# Shaping a minibinder against an Imm33 domain protein

The binder covers a surface of strands and loops on a bacterial immunity protein Imm33 domain-containing protein. Leucines and a proline offer a nonpolar patch, several arginines add positive charge, and an exposed stretch of strand offers backbone hydrogen bonds.

Target sequence: MLSQASDSPGRFRREPPAMPPNGRSVGFRQDGTVTDRVVDYRLANAEERHAASPRTFFIPPRSERESLSPGDPAKLLFELVDPGAGEPGAERMWVEVLRVDGTRYVGALMNAPRAITTLERGAVVEFGPEHVISTEATWPLLEKNMFVSRRSHEQDVRPGYVYREDPDNDRDSGWRALVGDESHEEVDDPGNVLLQAVGFLLDRWPELRPVLETDPINGSWAWDGAAERYVTVGDQEGD

Starting minibinder, 75 residues: MTKYEKKGEATLELLEKYKDDDHFEFYKNIFMIYYKALLENPDDPEKQEALLEHAIIVFKLFARDIGLEFPVTAN

None of these binders has been made or assayed, so every structure and effect on binding is a prediction. Each variant is built on the incumbent, the best design so far, and compared with it.

## I66Y

Q: Binder I66, at the end of helix 3, hydrogen-bonds through its backbone to target R114. What does tyrosine do here?

A: Predicted affinity holds steady, and the starting design remains the incumbent. Y66 lies against R114, perhaps offsetting the loss of that hydrogen bond and of binder D21's salt bridge to the same arginine.

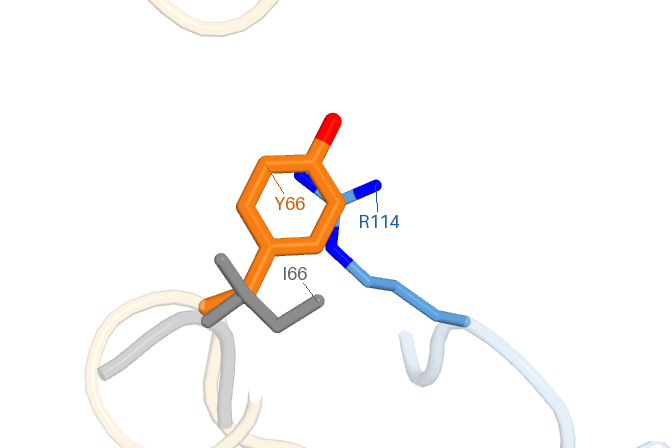
I66Y beside target R114, with the old side chain gray, the new one orange and the target blue. Dashes in these pictures mark polar contacts in a single prediction; the discussion ignores those that don't recur across predictions.

## V58M

Q: Binder V58, in helix 3, rests on target L195. How does methionine compare?

A: It is predicted to weaken binding, so valine stays. M58 still touches L195, but binder I30 no longer does, suggesting that the longer side chain crowds its neighbor off the leucine.

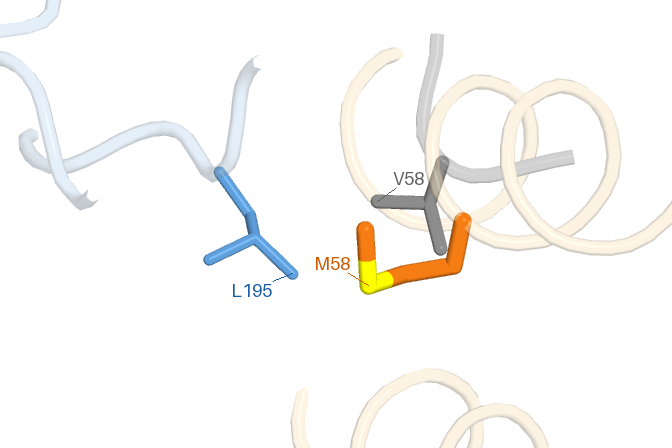
V58M with target L195.

## H23G

Q: Binder loop residue H23 touches target N169 and R171 and hydrogen-bonds to D170. What if it becomes glycine?

A: The change is predicted to be harmless, though without a gain it is not kept. G23 only grazes R171, so the histidine's contacts seem to contribute little overall.

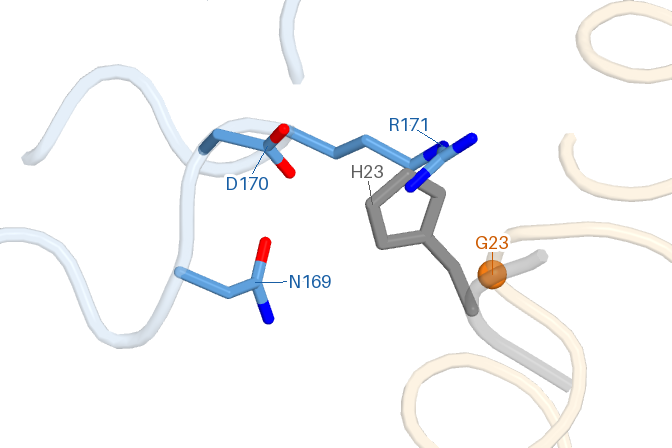
H23G with target N169, D170 and R171.

## D22I

Q: Binder loop residue D22 has no stable partner on the target. What comes of isoleucine?

A: Predicted binding is about the same, and the incumbent stands. I22 reaches target L2, a nonpolar contact that is apparently worth little.

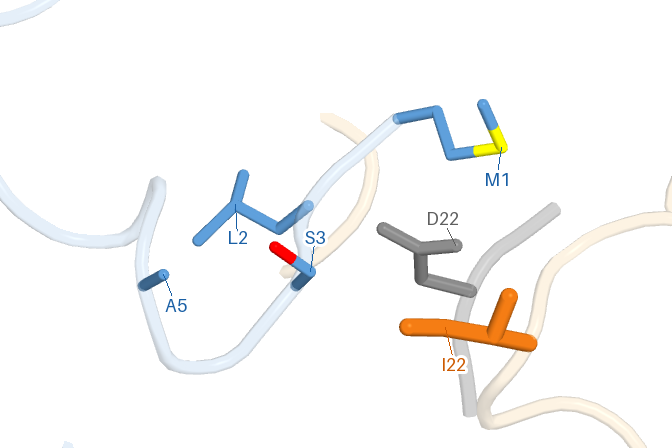
D22I with target M1, L2, S3 and A5.

## D65K

Q: Binder D65, in helix 3, sits against target R171 in a salt bridge. What follows from reversing its charge?

A: Predicted affinity falls steeply, and aspartate stays. The complex cannot be modelled with confidence, so the lysine's contacts are unknown. Most likely, attraction to R171 turns into repulsion.

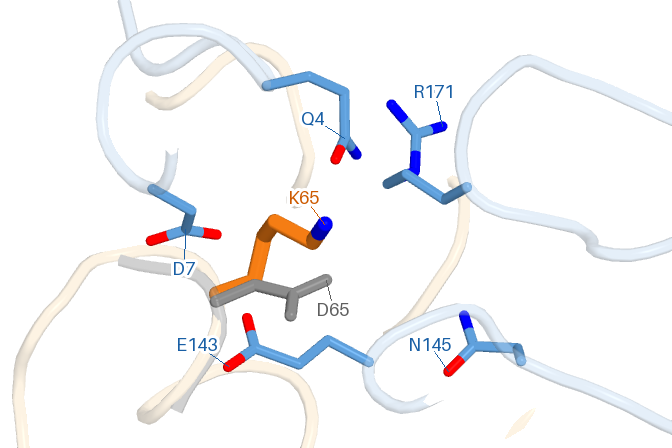
D65K with target Q4, D7, E143, N145 and R171.

## H54R

Q: Binder H54, in helix 3, touches target R150 and L194 and hydrogen-bonds to E154. How does arginine fare?

A: Predicted affinity hardly moves, so histidine remains. R54 still touches R150 and L194, forms a salt bridge with E154 and hydrogen-bonds to the backbone of target G191. Its closeness to the positive R150 may cancel those gains.

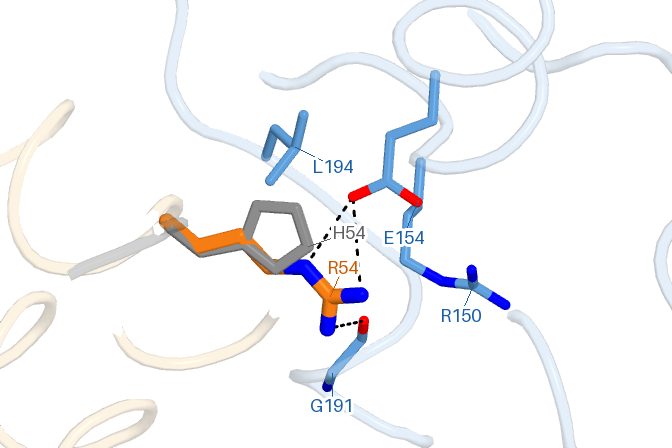
H54R with target R150, E154, G191 and L194.

## I33L

Q: Binder I33, in helix 2, leans on target P190. Does leucine's different branching matter?

A: The swap is predicted to be neutral and is not adopted. L33 meets the same proline, which seems to accept either nonpolar shape.

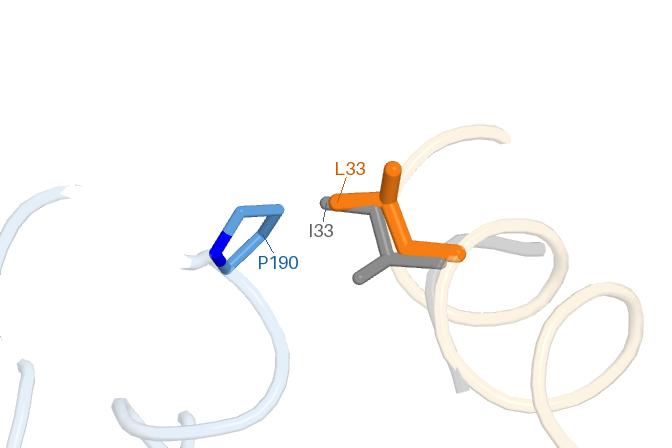
I33L with target P190.

## A74Y

Q: A74, in the binder's tail, just brushes target R49. What does a tyrosine ring do there?

A: Binding is predicted to stay level, leaving the incumbent in place. Y74 finds no lasting contact, which probably explains why. Shifts elsewhere, including a new hydrogen bond from binder R64 to target N145, bring no evident net benefit.

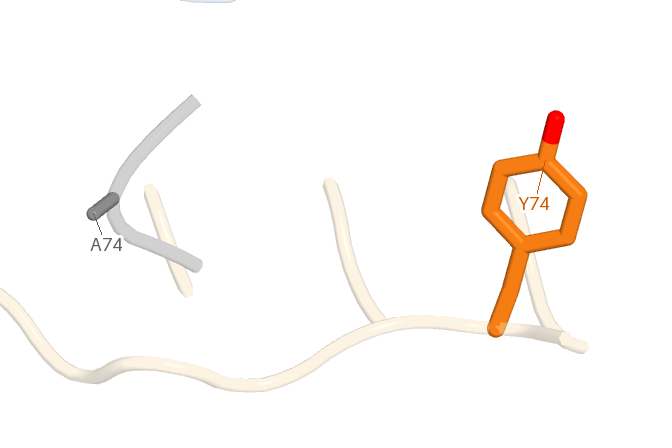
A74Y, with the old binder laid onto the new pose and no target residue near enough to draw.

## H23K

Q: What if binder H23, which contacts target N169, D170 and R171, becomes lysine?

A: This change is predicted to be harmful and is dropped. K23 touches only R171. Glycine gives up the histidine's contacts without penalty, so the likelier cause is lysine's positive charge beside that arginine.

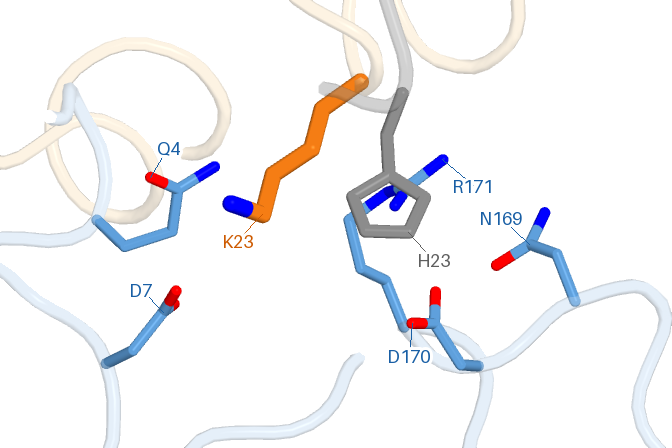
H23K with target Q4, D7, N169, D170 and R171.

## A74L

Q: How does leucine do in place of binder A74, with its glancing contact to target R49?

A: Predicted affinity is essentially unchanged, and alanine stays. Like tyrosine, leucine settles on no target residue, suggesting that this position lies outside the working interface.

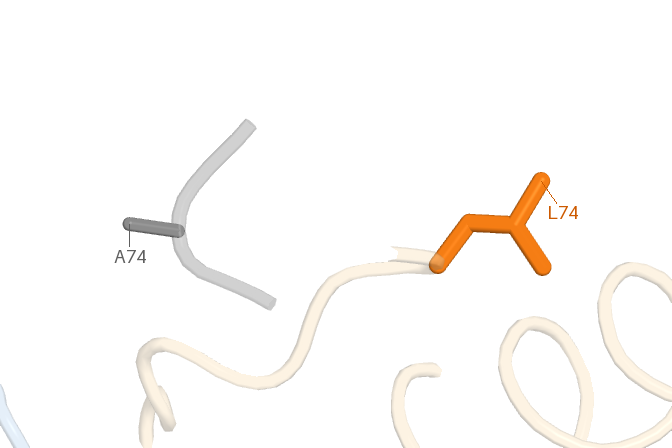
A74L, with the old binder overlaid on the new pose and no target residue within drawing range.

## F26N

Q: Binder F26, in helix 2, lies against target N169 and L195. What happens with a smaller, polar asparagine?

A: Predicted affinity rises, and this variant becomes the incumbent. N26 keeps N169 but leaves L195. Binder Y27 trades its contact with L195 for one with target R171, and binder R64 gains a hydrogen bond to target N145, while binder H23 loses its bond to D170. Asparagine may suit this polar target loop better, or the benefit may come from its neighbors' rearrangement.

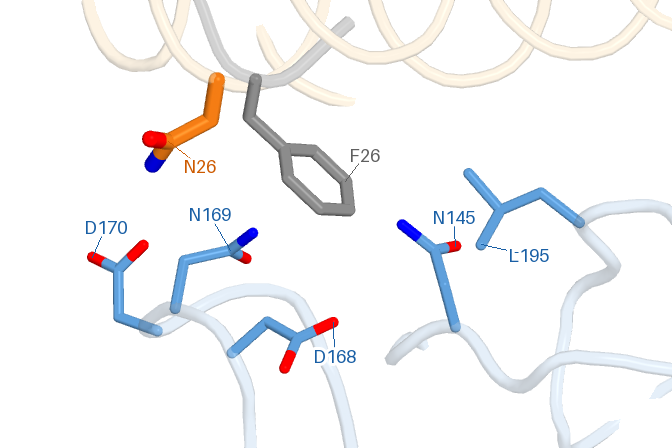
F26N with target N145, D168, N169, D170 and L195.

## D21E

Q: Binder loop residue D21 forms a salt bridge with target R114. What does lengthening it to glutamate do?

A: It is predicted to strengthen binding and joins F26N in the incumbent. E21 keeps the bridge. Binder H23 regains its hydrogen bond to target D170, binder H54 bonds to the backbone of target P190, and binder E69 rests on target A90. The extra reach may let the bridge hold while the rest of the binder settles.

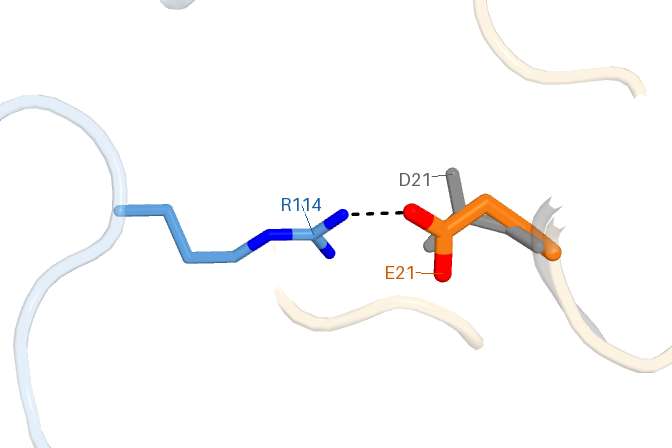
D21E with target R114.

## A50I

Q: Binder A50, in helix 3, makes no consistent contact with the target. What is the effect of isoleucine?

A: The change is predicted to be helpful and is carried forward. I50 reaches target R150 and G191. Binder E53 gains a salt bridge to R150, and binder H54 hydrogen-bonds to R150 and the backbone of target V193. The larger side chain plausibly fills a gap and steadies the arginine for these polar partners.

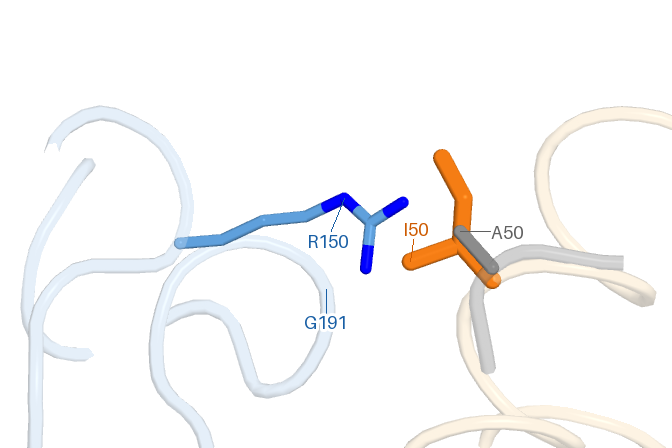
A50I with target R150 and G191.

## L68K

Q: Binder L68, in the loop after helix 3, nestles against target P88 and R114, and its backbone hydrogen-bonds to R92. How does lysine compare?

A: Predicted affinity falls, so leucine is retained. K68 still touches P88 but loses the hydrogen bond and brings a positive charge close to R114, while binder E69 loses its packing against target A90. Repulsion and poorer nonpolar packing probably both contribute.

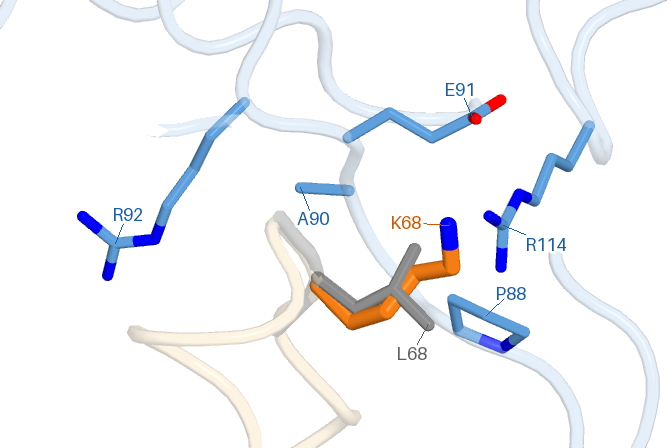
L68K with target P88, A90, E91, R92 and R114.

## D22E

Q: In the incumbent, binder D22 now touches target Q4. What does glutamate do here?

A: It is predicted to make little difference and is not kept. E22 gives up Q4 and sits near the like-charged target D170. As with isoleucine, the position seems tolerant.

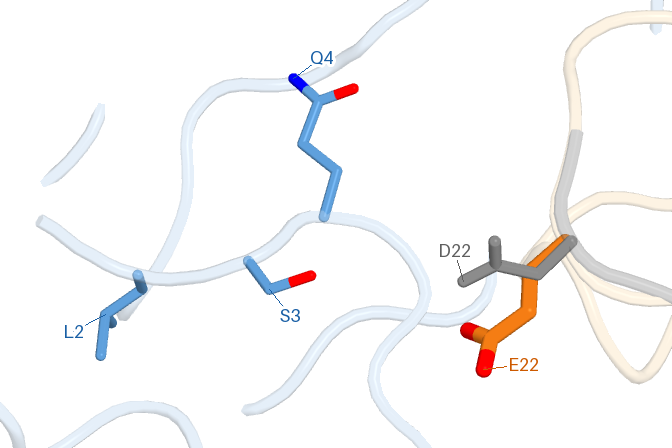
D22E with target L2, S3 and Q4.

## The resulting design

The best design of the series is D21E/F26N/A50I. It is predicted to bind far better than the start, and its interface is modelled with confidence.

Final sequence: MTKYEKKGEATLELLEKYKDEDHFENYKNIFMIYYKALLENPDDPEKQEILLEHAIIVFKLFARDIGLEFPVTAN

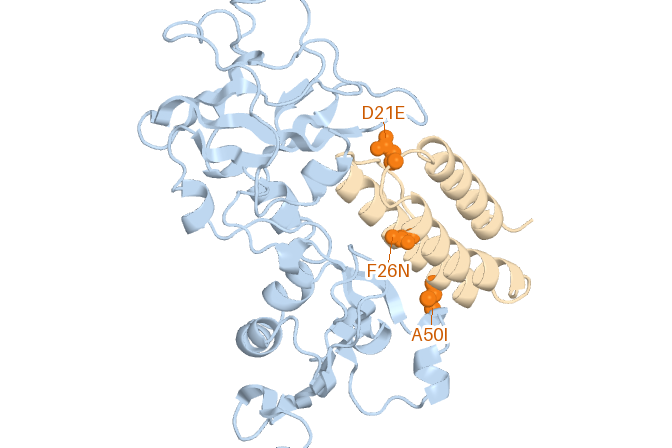
The final complex, with the target pale blue, the binder pale orange and the D21E/F26N/A50I side chains as orange spheres.

## What this target wants from a binder

The predictions favor a nonpolar center, with binder I30, V58 and L61 on target L195 and isoleucine or leucine at binder position 33 on target P190. Beside it, they prefer isoleucine to alanine at binder position 50, and asparagine to phenylalanine at position 26. Binder G67 and E69 also make backbone hydrogen bonds to the target strand from G89 to R92, though no variant tests their worth.

Facing the target's arginines, the predictions favor acidic side chains: above all binder D65 opposite R171, and the longer glutamate at position 21 opposite R114. Binder position 68 does better with a nonpolar leucine. The changes to avoid are lysine at binder positions 23, 65 and 68, each near a target arginine, and methionine at 58. Position 54 accepts histidine or arginine, and the changes tried at 22, 66 and 74 leave predicted binding much as it is.